# Antibody Fv variants against a bacterial 4-fold beta flower domain-containing protein

Target sequence: MSQNQQRIIPLYASNGEAEAFLVFPYLFNRGGEWIGWVTPKRDVYSVMGNYVGYLTDDKRITRKRSEDELKPRLQPPSKPGKIATPASIPLAPLMGDLPHSLVDVLLDEPDRLHTVDSGELREDMD

Starting Fv: VH: QVQLVQSGAEVKKPGASVKVSCKGSGYTFTTHDIHWVRQAPGQRLEWIGEIAPAEGDTKYNQKFKGRVTLTVDISASTAYMELSSLRSEDTAVYYCARESLLGSFFVIDIWGQGTLVTVSS VL: DVVMTQSPLSLPVTPGEPASISCRSSQSLLTNGGTNLLNWYLQKPGQSPQLLIYGASNRFSGVPDRFSGSGSGTDFTLKISRVEAEDVGVYYCMQDLFYPLTFGQGTKVEIK

Computed backbone of the complex, before any changes:
Amino acid sequence: MSQNQQRIIPLYASNGEAEAFLVFPYLFNRGGEWIGWVTPKRDVYSVMGNYVGYLTDDKRITRKRSEDELKPRLQPPSKPGKIATPASIPLAPLMGDLPHSLVDVLLDEPDRLHTVDSGELREDMD
Amino acid sequence: QVQLVQSGAEVKKPGASVKVSCKGSGYTFTTHDIHWVRQAPGQRLEWIGEIAPAEGDTKYNQKFKGRVTLTVDISASTAYMELSSLRSEDTAVYYCARESLLGSFFVIDIWGQGTLVTVSS
Amino acid sequence: DVVMTQSPLSLPVTPGEPASISCRSSQSLLTNGGTNLLNWYLQKPGQSPQLLIYGASNRFSGVPDRFSGSGSGTDFTLKISRVEAEDVGVYYCMQDLFYPLTFGQGTKVEIK
């Protein structure tokens, strides 16, 4: 009984919740929809090509609190198909604290990683 | 220096269980998944499963379903593999191995020294 | 399971000569983003495996530049430009895109 399930790597907020799923280079939300992507240098970008943060060894996405680190926009890769995320996502224990200089993107700035539809620019708010 | 140090060789009878330990040092144990892989004499490497130490989440090769249990003791920086209902075909060297983020790839990069488990009557 | 098939299974070499090892997978290892999840390991006699190449073509830290990996999809190659005595052992390819993770049969490289 062979299973050819794609290997999916969960990424975590500091509260231990798995909030994104990596199938290199693509990041997906809990619904399996594309929300961003990762470069070979560990930089994380939105589906629109805006810099989001940096992928850490402990599977978090961090961003420097300082505004001095600006990265140019990159052209995103081709849109991937949806994935099936794991049916059960266990809560991890709390991770070690981030240094004061870093922001936990999945915990504090989750909207920086968004689907194409939810990330479209607002033209008018009536 | 990153190291994975495994428990010593074991000799077991068919039907018994074995529990192999794997102590990690030189890195933050909870940030890296641990994989278990075995190699029977003259055979290819065979993946058994993986465990995420921080979450305790496991993934098993279906070939071993019901016979293998992976656990961790975070306070001891140690992972364990227990294999039950041993058969002579389970005679192999059992390795633990660490998964790391290299660039943007999560890759098995560092291996323990191996633990020979011999199953004989 | 994804079947990994290596060729040749035995590779006697003269020191200083090049060596080439083929690895073929039963399914494409190429992601939609253009990366290949294929790794190469060397197991020297009496030792545990050591990582050489990850993501088809990236050398692991400390691996000499005489080792190179190439290929995409289902066909991959490891090359050693000039074999040295310390390169003897069994070389394995491994895919980590699909569960279960699977290894090739190994290619035994030895000095003739």

The site spans the target's N-terminal stretch (Asn4 to Pro10), a patch around Phe24, the neighborhood of Arg42 and Lys59, and a loop from Ile89 to Pro93. Antibody residues are marked HC (heavy chain) or LC (light chain), and unmarked residues are the target's. Numbering is sequential along each chain. All structures and binding effects here are predicted by computation, not measured in a laboratory.

## CDR-H2 and the loops around Phe24

Design 1 makes the swaps HC Ser104Thr/LC Thr31His in the starting Fv. The serine lies against Phe24 and Pro40 and hydrogen-bonds to the Thr39 and Pro40 backbone, while the threonine bonds to the Phe24 backbone. Predicted binding is reduced, so the start remains the working design. No reliable pose emerges to show why.

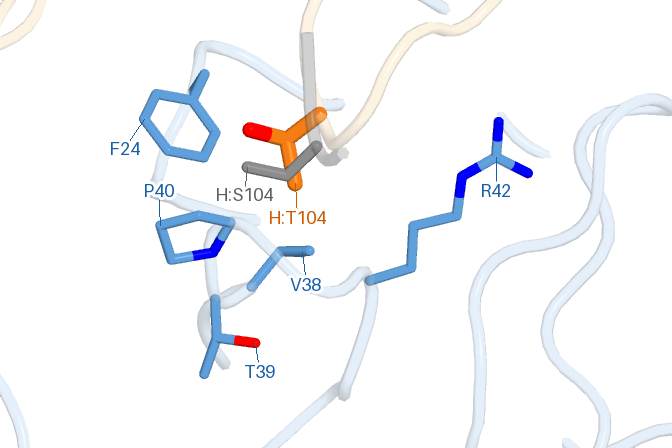
HC Ser104Thr beside Phe24, Thr39 and Pro40, with the old side chain gray, the new one orange and target residues blue. Each close-up shows one of several predicted models, with close polar atoms joined by dashes; the description keeps to bonds found in a majority of the models.

Design 2 carries HC Asp57Leu/HC Phe105Leu, replacing residues that rest on Pro90 and Phe24, respectively. Predicted affinity increases greatly, and this becomes the working design. HC Leu57 reaches Pro10 and Ile89 as well as Pro90, and HC Leu105 stays on Phe24. Leucine plausibly suits the nonpolar proline and isoleucine patch better than a carboxylate, which is costly to strip of water, though either swap may contribute.

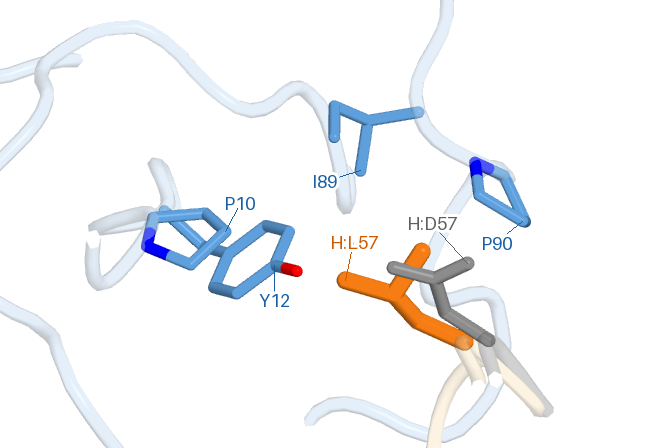
HC Asp57Leu with Pro10, Tyr12, Ile89 and Pro90.

In design 3, LC Thr35Asn/LC Asp96Glu alters a threonine against Phe24 and an aspartate that only grazes Arg7 in the working design. The predicted effect is strongly negative. The complex cannot be modelled with confidence, so a poor match between the polar amide and the Phe24 ring is only one possibility.

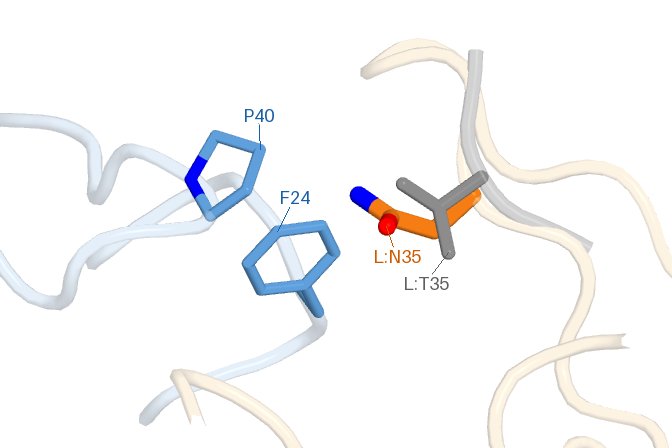
LC Thr35Asn near Phe24 and Pro40.

## Around Lys59 and Arg42

Design 4 combines HC Asp33Arg/HC Gly103Tyr/LC Leu97Met. The aspartate forms a salt bridge with Lys59, the glycine backbone bonds to Arg42, and the leucine touches Gln6 while pairing backbones with Arg7. Predicted affinity decreases sharply. There is no trustworthy pose, but arginine would put a positive charge where Lys59 had a negative partner.

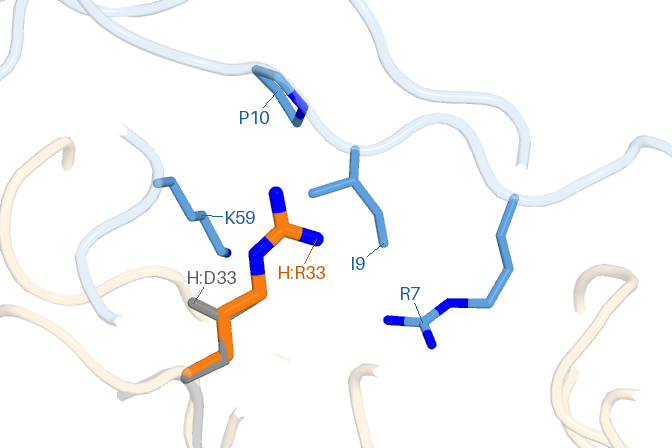
HC Asp33Arg laid onto the working design's pose, near Arg7 and Lys59.

Design 5 tests HC Thr31Phe/HC Ser104Met/LC Leu97Ser, at residues that meet Asp58, the Thr39–Pro40 backbone and Gln6–Arg7, respectively. Predicted binding is much reduced, and the Fv's placement is uncertain. Methionine cannot reproduce the hydroxyl's bond to Thr39, which may be part of the cost.

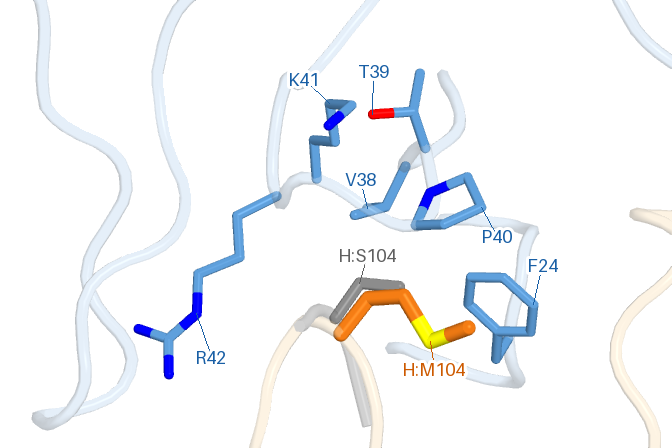
HC Ser104Met with Phe24 and the stretch from Val38 to Arg42.

## The light-chain loops

Design 6 changes two CDR-L1 neighbors, LC Thr31Val/LC Asn32Pro. The threonine sits against Phe24, and the asparagine touches and hydrogen-bonds to Tyr26. Predicted binding is improved, and both swaps are carried forward. LC Val31 covers Pro25 as well as Phe24, while LC Pro32 rests on Tyr26 without the hydrogen bond. Compact nonpolar residues seem to suit this run of rings, and proline may also steady the loop.

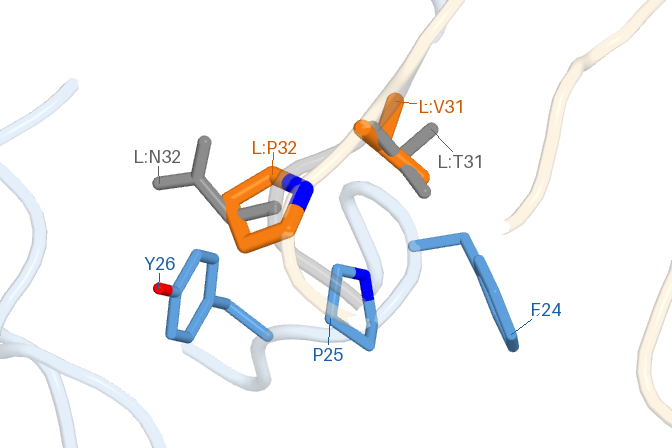
LC Thr31Val/LC Asn32Pro beside Phe24, Pro25 and Tyr26.

Design 7, LC Asp96Arg/LC Leu101Ile, replaces the aspartate at the fringe of Arg7 and a leucine lying against that same residue. A large decrease in predicted affinity follows. LC Arg96 sits close to Arg7, and the isoleucine scarcely reaches it. Repulsion between the arginines is a likely cause, perhaps with looser packing.

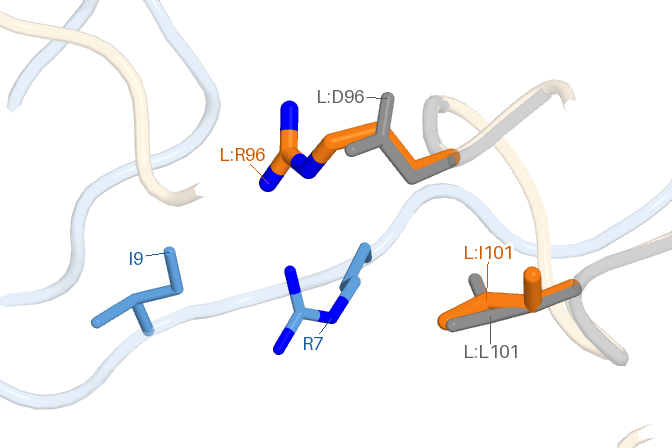
LC Asp96Arg/LC Leu101Ile with Arg7 and Ile9.

Design 8 pairs HC Ser104Asn/LC Tyr99Asp. The serine bonds to Thr39 amid Phe24, Pro40 and Arg42, and the tyrosine lies along Gln5, Gln6 and Arg7. The predicted effect is negative. The asparagine keeps the Thr39 bond, and the aspartate keeps a backbone bond with Gln5 but packs only against Arg7. Lost aromatic surface or crowding at HC 104 could be responsible.

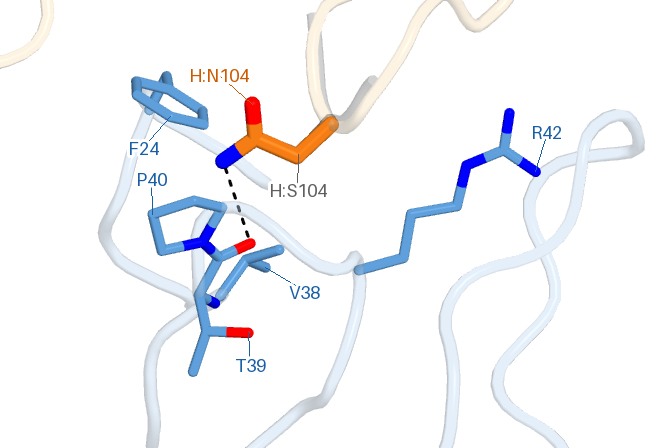
HC Ser104Asn among Phe24, Thr39, Pro40 and Arg42.

In design 9, LC Gln27Ser/LC Val31Trp exchanges a glutamine that brushes Asn4 and the valine on Phe24 and Pro25. Predicted binding is greatly reduced. Tryptophan may be too large for the valine's space, though no dependable pose supports this.

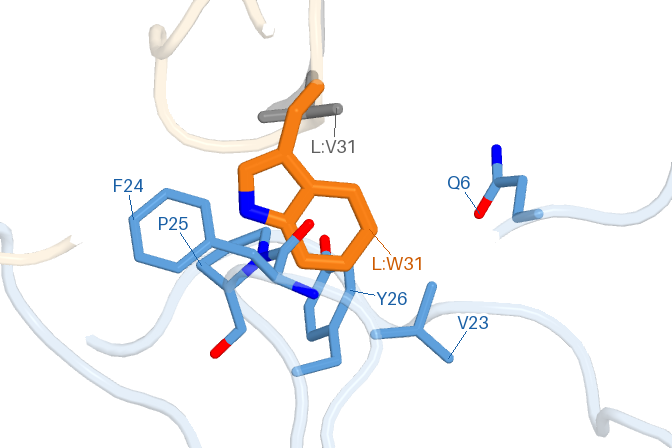
LC Val31Trp laid onto the working design's pose, near Phe24, Pro25 and Tyr26.

## The Pro90 loop and the CDR3 contacts

Design 10 introduces HC Glu55Ala/HC Gly103Gln/LC Leu97Phe. The glutamate hydrogen-bonds to Tyr12 and touches Pro90 and Ala92, the glycine backbone bonds to Arg42, and the leucine meets Gln6 and Arg7. Predicted affinity increases, and all three swaps enter the working design. HC Ala55 gives up Tyr12 but keeps Pro90 and Ala92, while the other two retain their predecessors' contacts. Nearby, HC Ser104 gains a bond to the Arg42 backbone and LC Pro32 reaches Pro25. Removing a charge beside a nonpolar loop may help, but the contacts single out no swap.

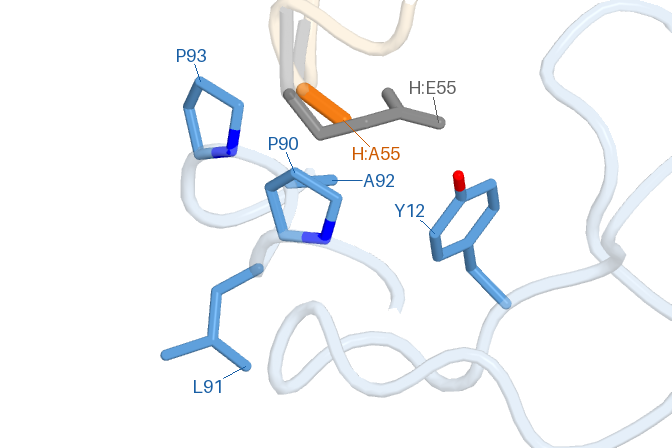
HC Glu55Ala with Tyr12 and the loop from Pro90 to Pro93.

Design 11 makes LC Phe97His/LC Tyr99Thr. Both aromatic residues touch Gln6, and their backbones pair with Arg7 and Gln5, respectively. Predicted binding is essentially unchanged, and the swaps are not kept. Both backbone pairings survive, and the threonine adds a bond to Gln5 as HC Lys59 loses one. Reliance on the backbone may explain this tolerance.

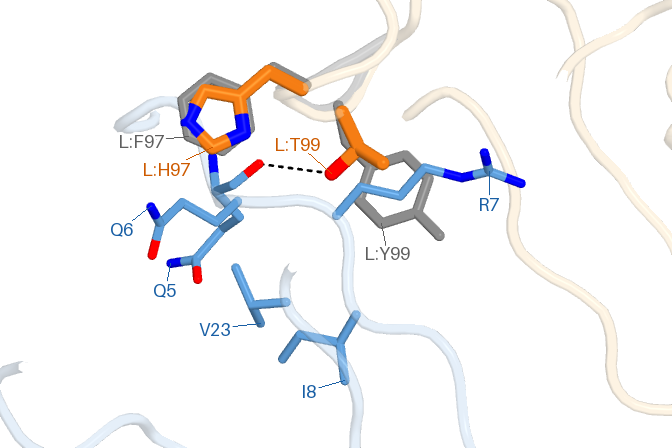
LC Phe97His/LC Tyr99Thr along Gln5, Gln6 and Arg7.

Design 12 is HC Leu101Gln/LC Asp96Glu. The leucine lies against Arg42, Leu55 and Asp57, and the aspartate is just within reach of Arg7. Predicted affinity decreases steeply. The glutamine loses only Asp57, and the glutamate remains marginal to Arg7, so the contacts do not explain so large an effect. Added polarity beside Leu55 or a poorly fitting longer acid might matter.

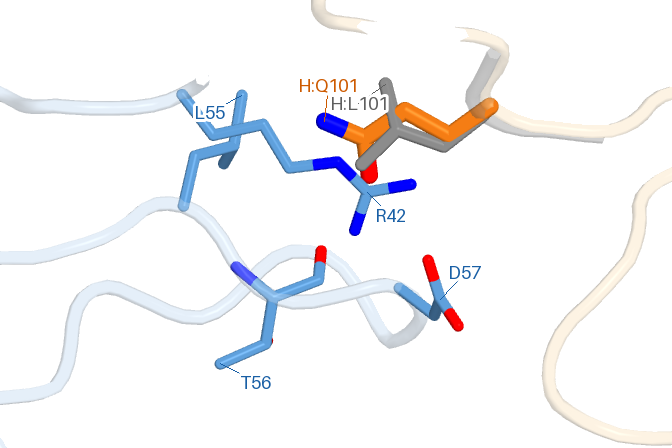
HC Leu101Gln with Arg42, Leu55, Thr56 and Asp57.

In design 13, HC Ala54Gly/LC Leu101Ile changes an alanine that skims Leu91 to Pro93 and the leucine on Arg7. The predicted effect is about neutral, and the working design stands. The glycine stays peripheral, and the isoleucine packs against Arg7. Its tolerance here points to LC Asp96Arg as the main liability in design 7.

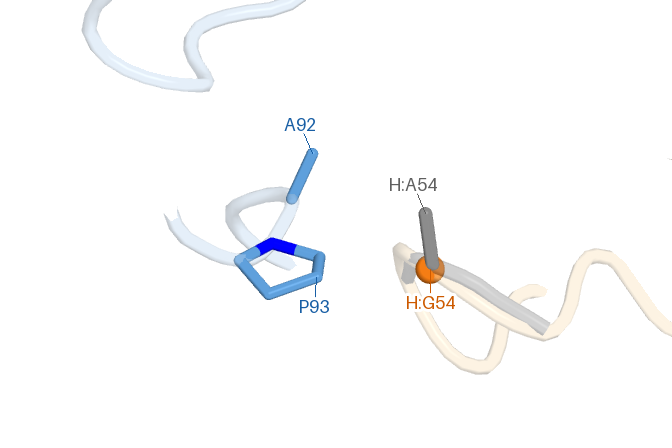
HC Ala54Gly near Ala92 and Pro93.

## CDR-H3 and CDR-L1

Design 14 carries HC Leu105Gly/LC Val31Tyr/LC Asp96Ser. The leucine and valine both cover Phe24, the valine also meets Pro25, and the aspartate borders Arg7. Predicted binding is heavily reduced. The glycine hardly reaches Phe24, the tyrosine contacts Val23 and Tyr26 instead, and the pose shifts, taking HC Ala55 off Pro90 and Ala92. Uncovering Phe24 plausibly contributes, as may losing the acid.

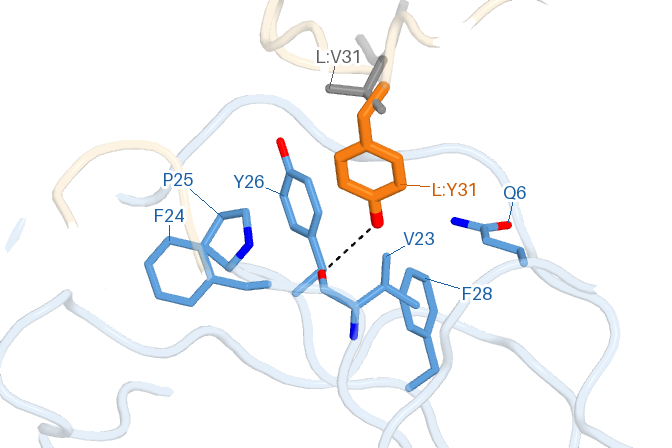
LC Val31Tyr near Val23, Phe24 and Tyr26, with the old binder laid onto the new pose.

Design 15 tests HC Asp33Gln/HC Gln103Met/LC Pro32Ile. The old residues supply the Lys59 salt bridge, a backbone bond to Arg42, and packing against Pro25 and Tyr26. The predicted effect is strongly negative. HC Gln33 only hydrogen-bonds to Lys59, the methionine trades Arg42 for Pro40, and the isoleucine keeps only Tyr26. Together these losses appear to outweigh a new salt bridge from HC Glu99 to Lys59.

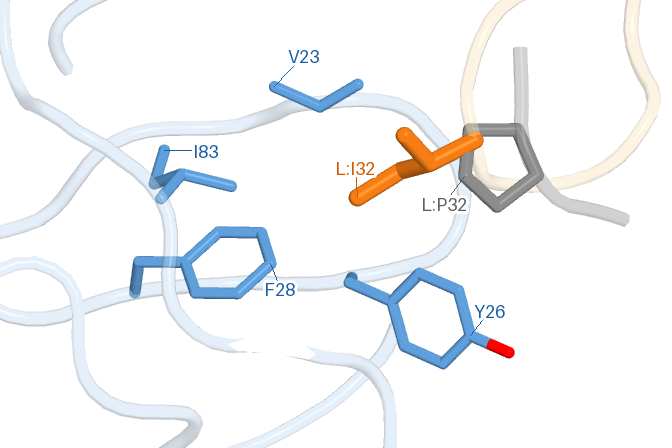
LC Pro32Ile near Val23, Tyr26 and Phe28, with the old binder laid onto the new pose.

Design 16 combines HC Leu101Val/LC Thr35His/LC Leu101Val. The HC leucine spans Arg42, Leu55 and Asp57, the threonine touches Phe24, and the LC leucine touches Arg7. Predicted affinity decreases greatly, and no convincing pose is found. The shorter valines may leave gaps, or histidine may crowd Phe24.

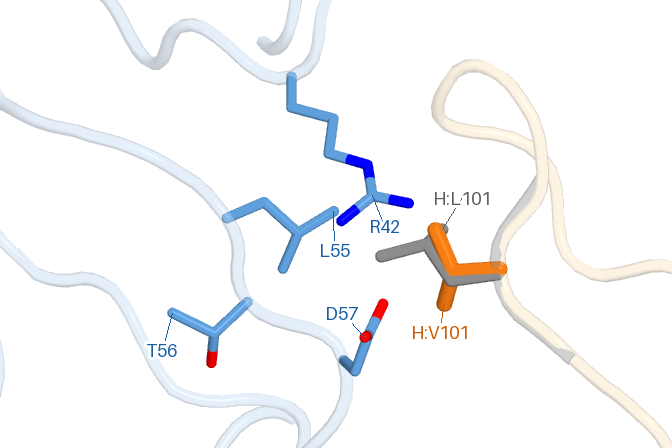
HC Leu101Val laid onto the working design's pose, near Arg42, Leu55 and Asp57.

## The whole interface

Design 10 ranks highest, with predicted binding far better than the start. It carries HC Glu55Ala/Asp57Leu/Gly103Gln/Phe105Leu and LC Thr31Val/Asn32Pro/Leu97Phe.

Its sequence: VH: QVQLVQSGAEVKKPGASVKVSCKGSGYTFTTHDIHWVRQAPGQRLEWIGEIAPAAGLTKYNQKFKGRVTLTVDISASTAYMELSSLRSEDTAVYYCARESLLQSLFVIDIWGQGTLVTVSS VL: DVVMTQSPLSLPVTPGEPASISCRSSQSLLVPGGTNLLNWYLQKPGQSPQLLIYGASNRFSGVPDRFSGSGSGTDFTLKISRVEAEDVGVYYCMQDFFYPLTFGQGTKVEIK

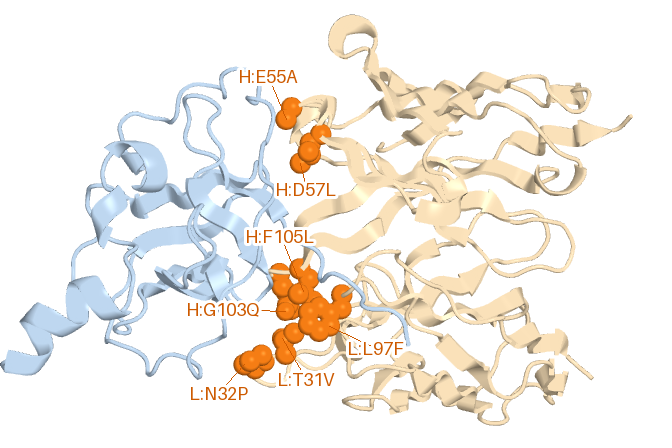
The final complex, with the target pale blue, the binder pale orange and side chains that differ from the start as orange spheres.

The predictions favor nonpolar side chains of modest size on two patches: HC Ala55 and HC Leu57 around Pro90, and HC Leu105, LC Val31 and LC Pro32 across Phe24 to Tyr26. Nearby, they favor keeping the small hydroxyl residues HC Ser104 and LC Thr35, along with HC Leu101 against Arg42 and Leu55. HC Phe106, never varied, covers Ile9 and Leu22.

They also favor acids facing two of the target's positive charges: HC Asp33 at Lys59, and LC Asp96 near Arg7 alongside the unvaried salt bridges from HC Glu50 and HC Glu99. LC 97 and LC 99 hold the N-terminal stretch through their backbones and accept some variety.

Because the swaps come in groups, what to avoid is an inference: positive charge facing Arg7 or Lys59, large rings at LC 31, anything bigger than serine at HC 104, and loss of the side chains covering Phe24.